Biochemist: What are we starting from?

Structural biologist: A nanobody against an MbcA/ParS/Xre antitoxin family protein from Pseudomonas monteilii. The structures and binding outcomes we discuss are all computed, with none measured.

Biochemist: The target sequence is MRSEDLGLPLEAGEAIRLALSLFGGNELATKNWLNTPAIALSGIKPVELLVSDAGRQQVVELIWKLENGVSI

The starting nanobody is QVQLVESGGGSVQAGGSLRLSCVASGDTGGILVMGWFRQAPGKEREGVAALNTVLGRTYYADSVKGRFTVSLDNAKNTVYLQMNSLKPEDTALYYCAAGDSAANEGTWPKGFDYWGQGTQVTVSA

Here is the predicted structure of the unmutated complex.
Amino acid sequence: MRSEDLGLPLEAGEAIRLALSLFGGNELATKNWLNTPAIALSGIKPVELLVSDAGRQQVVELIWKLENGVSI
Amino acid sequence: QVQLVESGGGSVQAGGSLRLSCVASGDTGGILVMGWFRQAPGKEREGVAALNTVLGRTYYADSVKGRFTVSLDNAKNTVYLQMNSLKPEDTALYYCAAGDSAANEGTWPKGFDYWGQGTQVTVSA
């Protein structure tokens, strides 16, 4: 799954890879989550955040929280 | 601040169905778990159903498995509790709850920090 296939900047590649890992390598579930408004992201779609440095950081931090089970 | 508003409670005969709704508003960023609790008069509040808002994993009390379904509509910031095959022992005040803690695999989520006012469900024999 590449950032360009999702219409995202190359800088989003790491966040996409982390999201894919979060969903156990399930590309369909990952794409669905990326394109769905998320309560955990204040109702914003992950793809809409991944277009900026600040938004990308928000997504990466959320994934870390879910994988580690603790607040950072 | 997150506000949770429940609706859909009411009176129904045993065997009937109800669907509860809970709309989340305000600053919902960081909410990782949402769920439903209930409290009958003279009893402690107990967990009924919950879900992880990102992964979609669901959790149910043994007493409601197979009868109740929790679901989330992300576009509407709304969690639902579909309650089927209702029994008199399901009579309680039902609360919506939310938190920013990640759900543990195979166990009930902890760290519900936000609570609604509750909606009454009454099931007559």

Numbering each chain sequentially, how does it sit?

Structural biologist: Its CDR1 hydrogen-bonds along the target loop from Ile39 to Ser42, while framework residues rest around target Pro37 and Ile39. Its CDR2 covers a hydrophobic helical patch of target Leu22, Phe23, Trp33 and Leu66, and CDR3 reaches target Lys65.

Biochemist: The first mutant has p.Ile31Leu in CDR1 and p.Val54Tyr in CDR2. Ile31 rests on target Ile39, and Val54 on target Trp33 and Leu66. I can only afford mutants that improve binding. Does this qualify?

Structural biologist: It doesn't; predicted binding falls sharply, and no reliable pose emerges. Tyrosine may be too bulky for the patch, though either swap could be responsible.

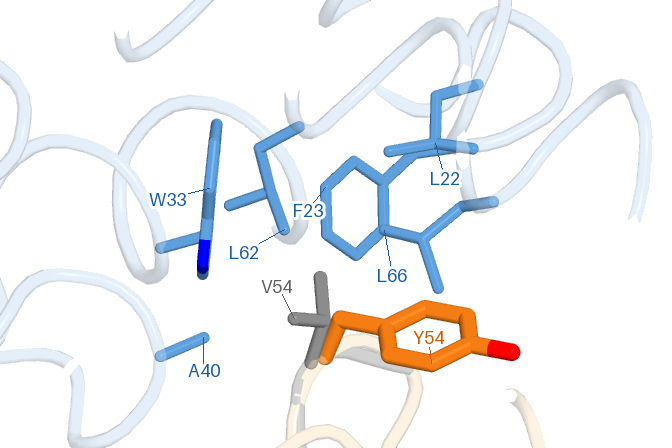
Swap p.Val54Tyr overlaid on the earlier pose near target Trp33 and Leu66, with the old side chain gray, the new one orange and target residues blue. In every panel, a dashed line is a polar contact in that particular model; the text follows the consensus of the predictions, so the two can differ.

Biochemist: Leu32 in CDR1 lies against target Lys65 and Leu66, and the backbone of Asp100 in CDR3 hydrogen-bonds to that lysine. With p.Leu32Thr and p.Asp100Gln, which way would binding move?

Structural biologist: Upward, the predictions say, so this becomes the running best. Thr32 keeps only the Leu66 contact, Gln100 retains the backbone bond, and binder Asn104 gains a hydrogen bond to target Gly69's backbone. A smaller residue 32 may let the loops settle, but the credit is shared.

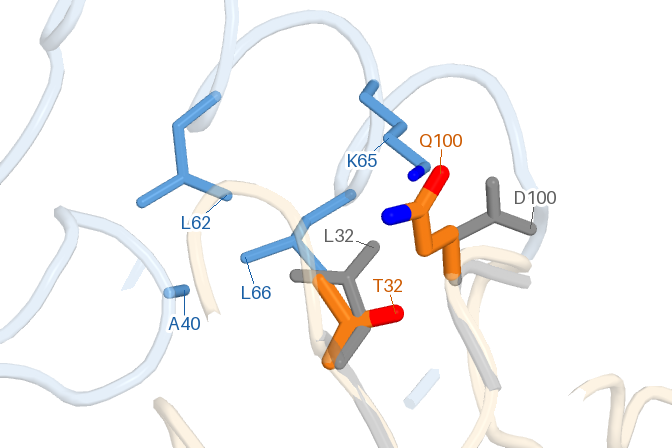
Swaps p.Leu32Thr and p.Asp100Gln near target Lys65 and Leu66.

Biochemist: Thr28 in CDR1 touches target Ile39 and hydrogen-bonds to its backbone, while Arg57 in CDR2 has no consistent partner. What is expected of p.Thr28Ser with p.Arg57Leu?

Structural biologist: Probably much weaker binding. Ser28 keeps both interactions and Leu57 finds no partner, yet binder Asn77 leaves target Ile39 and binder Asn104 leaves target Gly69 and Val70. Contacts at the swapped positions don't explain it.

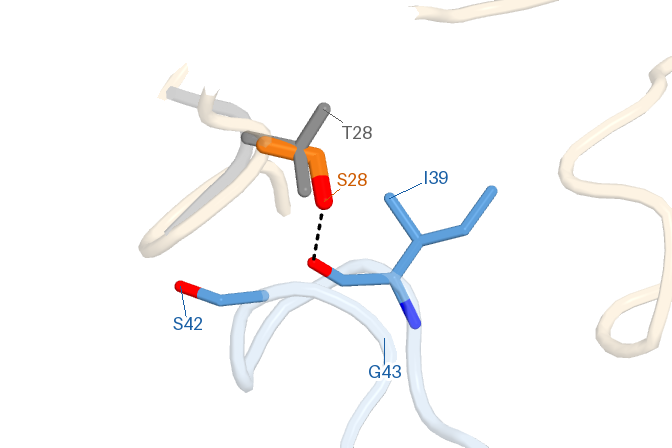
Swap p.Thr28Ser near target Ile39 and Ser42.

Biochemist: Is p.Thr32Phe with p.Val54Phe harmful or helpful? Thr32 touches target Leu66, and Val54 now meets target Trp33, Leu62 and Leu66.

Structural biologist: Very harmful, by prediction. Both rings reach more target residues, but the pose shifts: binder Leu55 leaves target Leu22 and Phe23, and binder Thr28 loses its hydrogen bond. The added bulk seems to displace existing anchors.

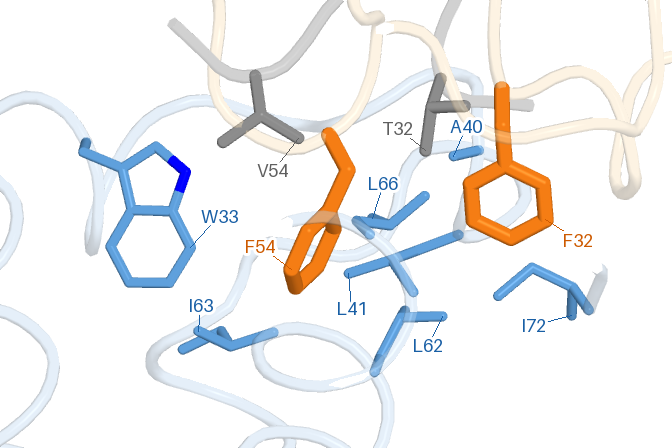
Swaps p.Val54Phe and p.Thr32Phe near target Trp33, Leu62 and Leu66.

Biochemist: Ser101 in CDR3 only grazes target Lys65. Does p.Ser101Arg qualify as an improvement?

Structural biologist: No, predicted binding goes down. Arginine just brushes target Val70, Ser71 and Ile72, while binder Ala102 and Asn104 lose their packing on target Gly69 and Val70. The long side chain may unsettle CDR3.

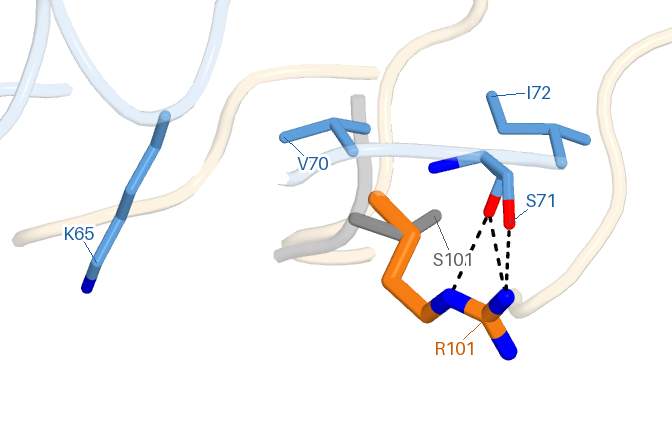
Swap p.Ser101Arg near target Lys65, Val70, Ser71 and Ile72.

Biochemist: Suppose the running best acquires p.Asp27Glu and p.Val54Ile. Asp27 in CDR1 skims target Ser42, and Val54 sits on the hydrophobic patch. Where does binding go?

Structural biologist: Far downward, most likely, with no dependable pose. Even one extra carbon at 54 may be too much, although the glutamate could also be responsible.

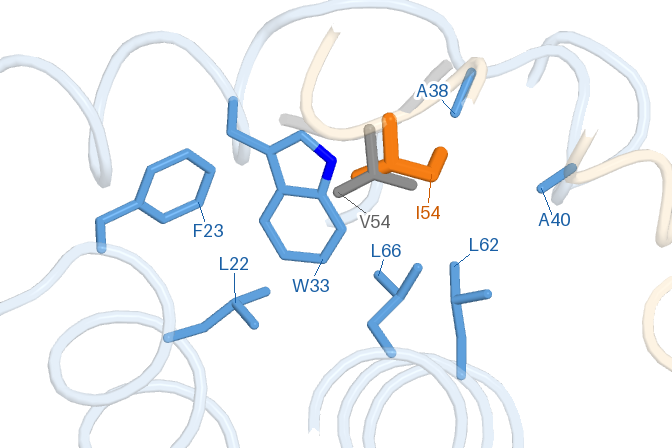
Swap p.Val54Ile near target Trp33, Leu62 and Leu66.

Biochemist: In CDR1, Gly29's backbone hydrogen-bonds to target Ser42, and Ile31 rests on target Ile39. What is the expected outcome of p.Gly29Ser with p.Ile31Val?

Structural biologist: Probably improved binding, and both join the running best. Ser29 keeps the backbone bond and adds one from its hydroxyl to Ser42, while Val31 only brushes target Ile39 and Ala40. Pairing two hydroxyls plausibly helps, though neither swap is isolated.

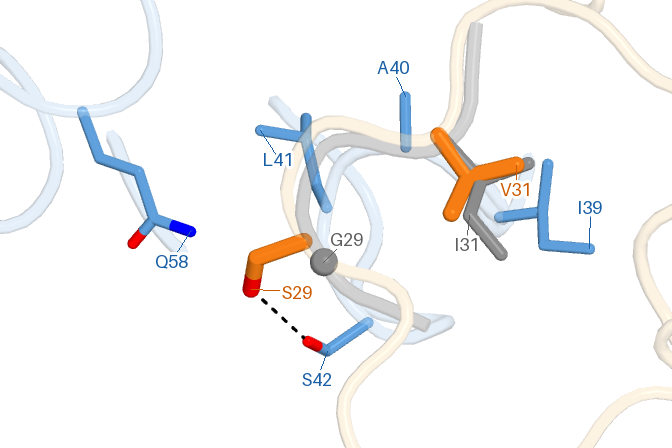
Swaps p.Gly29Ser and p.Ile31Val near target Ile39, Ala40 and Ser42.

Biochemist: Tyr59 in CDR2 makes no lasting target contact. Does p.Tyr59Leu hurt or help?

Structural biologist: It is predicted to help, and is carried forward. Leu59 packs against Ile72, the target's last residue. Binder Arg57 joins it there, and binder Asn52 gains a hydrogen bond to Ile72's backbone. A compact hydrophobic side chain seems to let that tail nestle against CDR2.

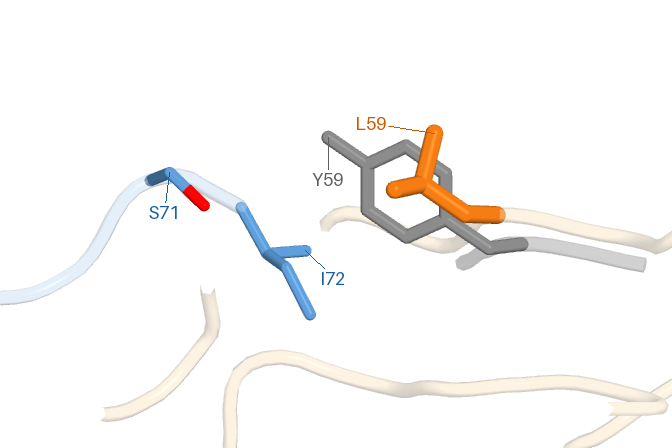
Swap p.Tyr59Leu near target Ser71 and Ile72.

Biochemist: Val31 lightly touches target Ile39 and Ala40, and the backbone of Gly106 in CDR3 hydrogen-bonds to target Ser71. Would p.Val31Ile with p.Gly106Arg earn a place in my budget?

Structural biologist: No, computed binding declines. Ile31 makes the same light contacts, but Arg106 loses the Ser71 bond, and binder Val33 in CDR1 leaves target Ile72. Glycine may allow the close approach that the tail needs.

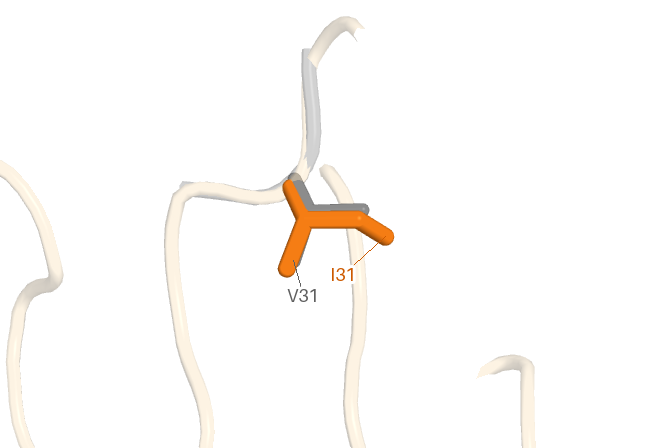
Swap p.Val31Ile, with no target residue close enough to be drawn.

Biochemist: Thr32 now contacts target Lys65 and Leu66, and Ser101 grazes that lysine. Which direction would p.Thr32Leu with p.Ser101Ala take binding?

Structural biologist: Downward, most likely. Leu32 adds target Leu62 and Val70, and Ala101 brushes target Gly69. However, binder Ser29 loses its bonds to target Ser42, and binder Gly30 its bond to target Lys65. Leucine may push CDR1 out of position.

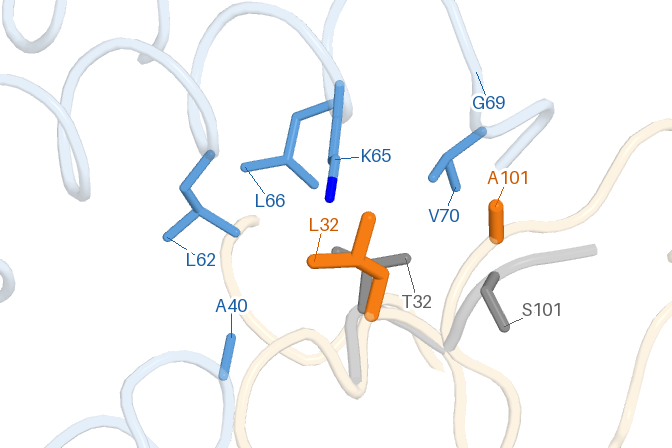
Swaps p.Thr32Leu and p.Ser101Ala near target Leu62, Lys65, Leu66 and Gly69.

Biochemist: Ser29 hydrogen-bonds to target Ser42, and Val54 now lies on target Phe23, Trp33 and Leu66. What do you expect from p.Ser29Ala with p.Val54Pro?

Structural biologist: A large predicted loss. Ala29 makes neither Ser42 bond. Pro54 gains a backbone bond to Trp33 but packs only against Leu66. Losing the hydroxyl and the aromatic packing could both matter.

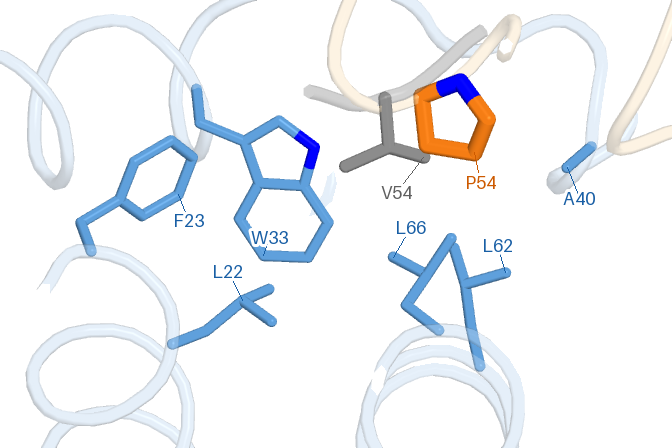
Swap p.Val54Pro near target Phe23, Trp33 and Leu66.

Biochemist: Asn52 in CDR2 touches target Ile72 and bonds to its backbone, while Gly106 bonds to target Ser71. Is p.Asn52Ile with p.Gly106Lys harmful or helpful?

Structural biologist: Very harmful, in the predictions. Ile52 merely grazes target Leu66, Lys106 has no stable partner, and binder Glu105 loses its salt bridge to target Lys65. Isoleucine cannot replace the amide's hydrogen bond, and losing both holds probably frees the tail.

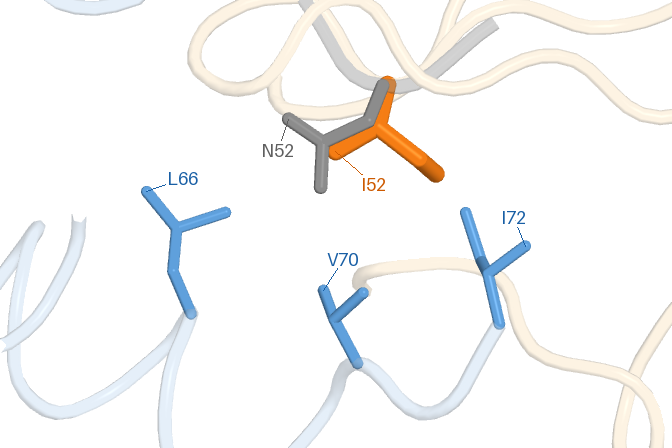
Swap p.Asn52Ile near target Leu66, Val70 and Ile72.

Biochemist: Does p.Leu59Tyr with p.Gly106Lys make the cut? Leu59 rests on target Ile72, and Gly106 holds target Ser71.

Structural biologist: It doesn't; predicted binding drops. Tyr59 still touches Ile72 and Lys106 meets target Val70, but the Ser71 bond and binder Asn52's bond both disappear. Either larger residue might displace the tail.

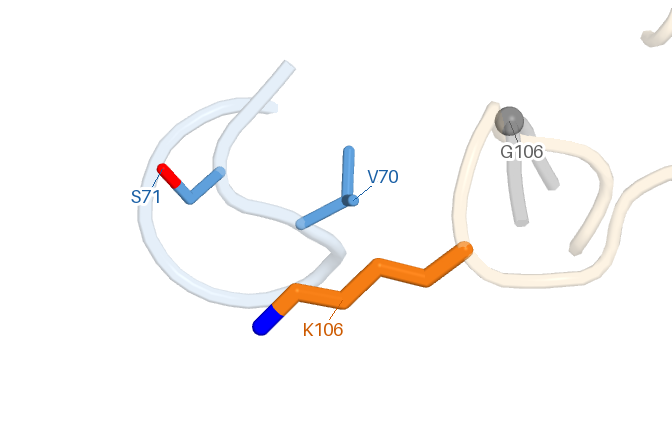
Swap p.Gly106Lys near target Val70 and Ser71, with the old binder overlaid on the new pose.

Biochemist: Thr32 lies on target Lys65 and Leu66, and Leu55 in CDR2 on target Leu22 and Phe23. If we add p.Thr32Leu and p.Leu55Arg, how would binding move?

Structural biologist: Steeply downward, by prediction. Leu32 again spreads onto target Leu62 and Val70 while the same CDR1 hydrogen bonds vanish. Arg55 only skims target Leu22 and Glu67; a charged group probably suits that hydrophobic patch poorly.

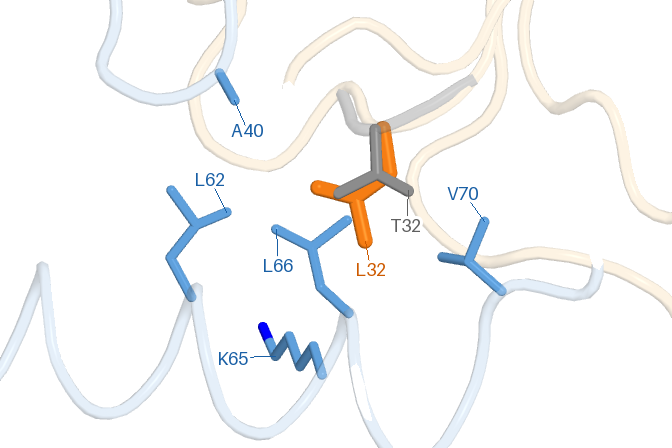
Swap p.Thr32Leu near target Leu62, Lys65, Leu66 and Val70.

Biochemist: What is expected from p.Leu55Tyr alone, at that same contact with target Leu22 and Phe23?

Structural biologist: Probably much diminished binding. Tyrosine keeps Leu22 but loses Phe23. Leucine's branched shape seems to fit both in a way the flat ring does not.

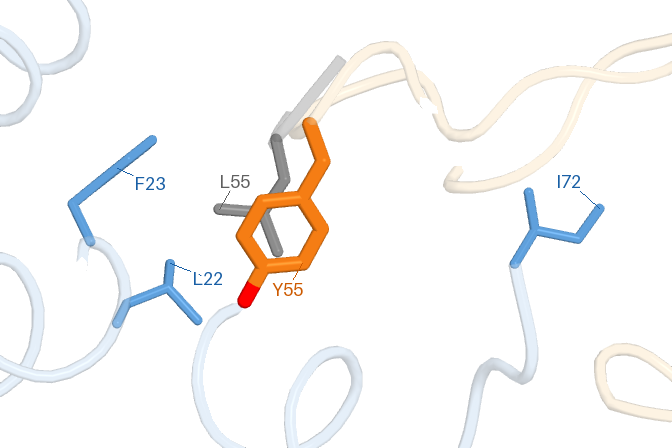
Swap p.Leu55Tyr near target Leu22 and Phe23.

Biochemist: Gly30 in CDR1 hydrogen-bonds through its backbone to target Lys65 and to the backbone of target Ala40. Is p.Gly30Asp helpful or harmful?

Structural biologist: Neither, according to the predictions, so glycine stays. Asp30 keeps the Ala40 bond and forms a salt bridge with Lys65, but binder Thr32, Gln100 and Glu105 all lose that lysine. It appears simply to trade partners.

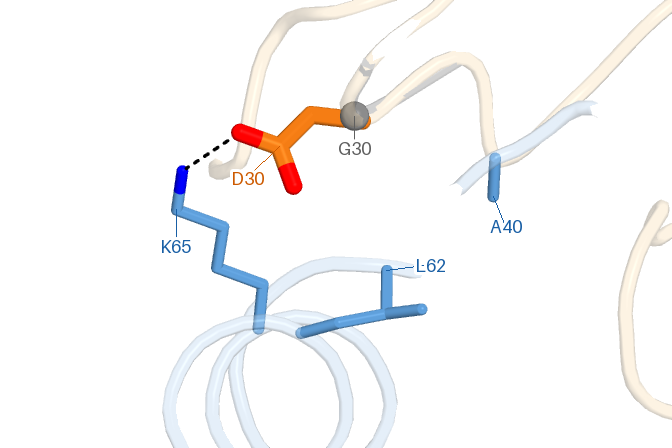
Swap p.Gly30Asp near target Ala40 and Lys65.

Biochemist: Binder Val33 and Asn52 both touch target Ile72, with Asn52 also bonding to its backbone. Is p.Val33Pro with p.Asn52Arg worth my budget?

Structural biologist: No, predicted binding plunges, and no trustworthy pose remains. Proline could distort CDR1 and arginine could crowd the tail, but I can't separate them.

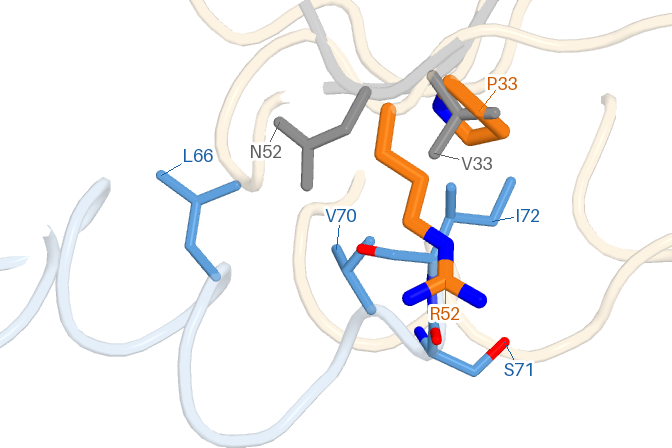
Swaps p.Asn52Arg and p.Val33Pro overlaid on the earlier pose near target Val70, Ser71 and Ile72.

Biochemist: And if p.Asn52Pro alone replaces that Ile72 partner, which way does binding go?

Structural biologist: Far downward, most likely. Pro52 has no regular target contact, binder Arg57 leaves Ile72, and framework Asn74 loses its bond to target Ile39. The amide probably matters, though proline may also reshape CDR2.

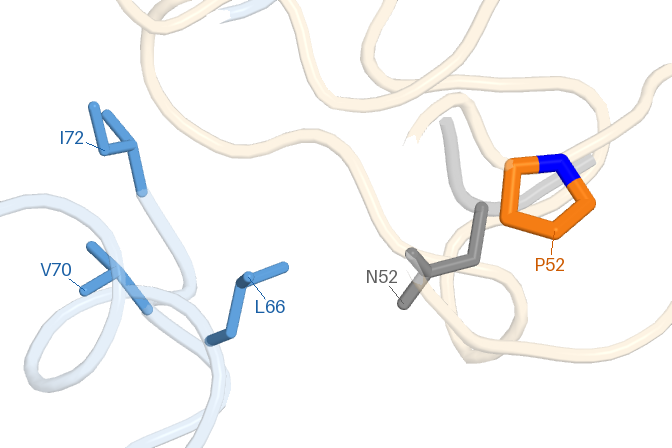
Swap p.Asn52Pro near target Leu66, Val70 and Ile72.

Biochemist: Leu59 sits against target Ile72. What is the expected outcome of p.Leu59Phe?

Structural biologist: Probably weaker binding. The ring still touches Ile72, but binder Asn52's hydrogen bond and binder Glu105's salt bridge go, as with tyrosine. Aromatics here seem to position the tail less well.

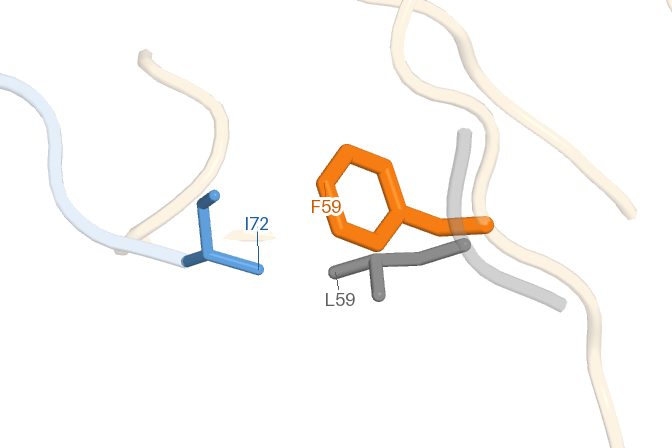
Swap p.Leu59Phe near target Ile72.

Biochemist: Which design comes out best overall?

Structural biologist: The one carrying p.Gly29Ser, p.Ile31Val, p.Leu32Thr, p.Tyr59Leu and p.Asp100Gln. It is predicted to bind far better than the start, with a confidently modelled interface.

Its sequence is QVQLVESGGGSVQAGGSLRLSCVASGDTSGVTVMGWFRQAPGKEREGVAALNTVLGRTLYADSVKGRFTVSLDNAKNTVYLQMNSLKPEDTALYYCAAGQSAANEGTWPKGFDYWGQGTQVTVSA

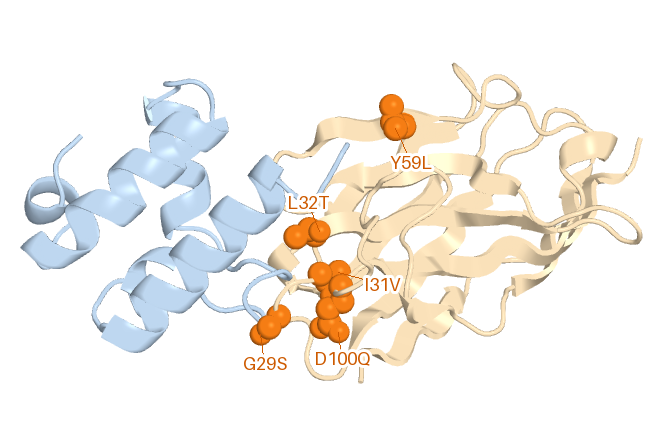
The final complex, with the target pale blue, the binder pale orange and side chains that differ from the start as orange spheres.

Biochemist: So what does this target want from a binder?

Structural biologist: Along the target loop from Ile39 to Ser42, the predictions favor small hydrogen-bonding residues: binder Thr28, Ser29 and Gly30, with a modest Thr32 beside target Lys65 and Leu66. On the helical patch, they favor the compact aliphatic binder residues Val54 and Leu55. At the target's tail, they favor binder Asn52's amide and Leu59's branched side chain at Ile72, with Gly106's backbone at Ser71. Target Lys65 already has partners in binder Gln100 and Glu105, and another acid brings no predicted gain.

Biochemist: And what should I avoid?

Structural biologist: The predictions disfavor aromatics at binder positions 55 and 59, proline at 52 and arginine at 101. They also discourage enlarging 32, replacing Val54 and putting long basic residues at 106, though that evidence comes only from paired swaps. Above all, be wary of extra packing that costs an existing hydrogen bond.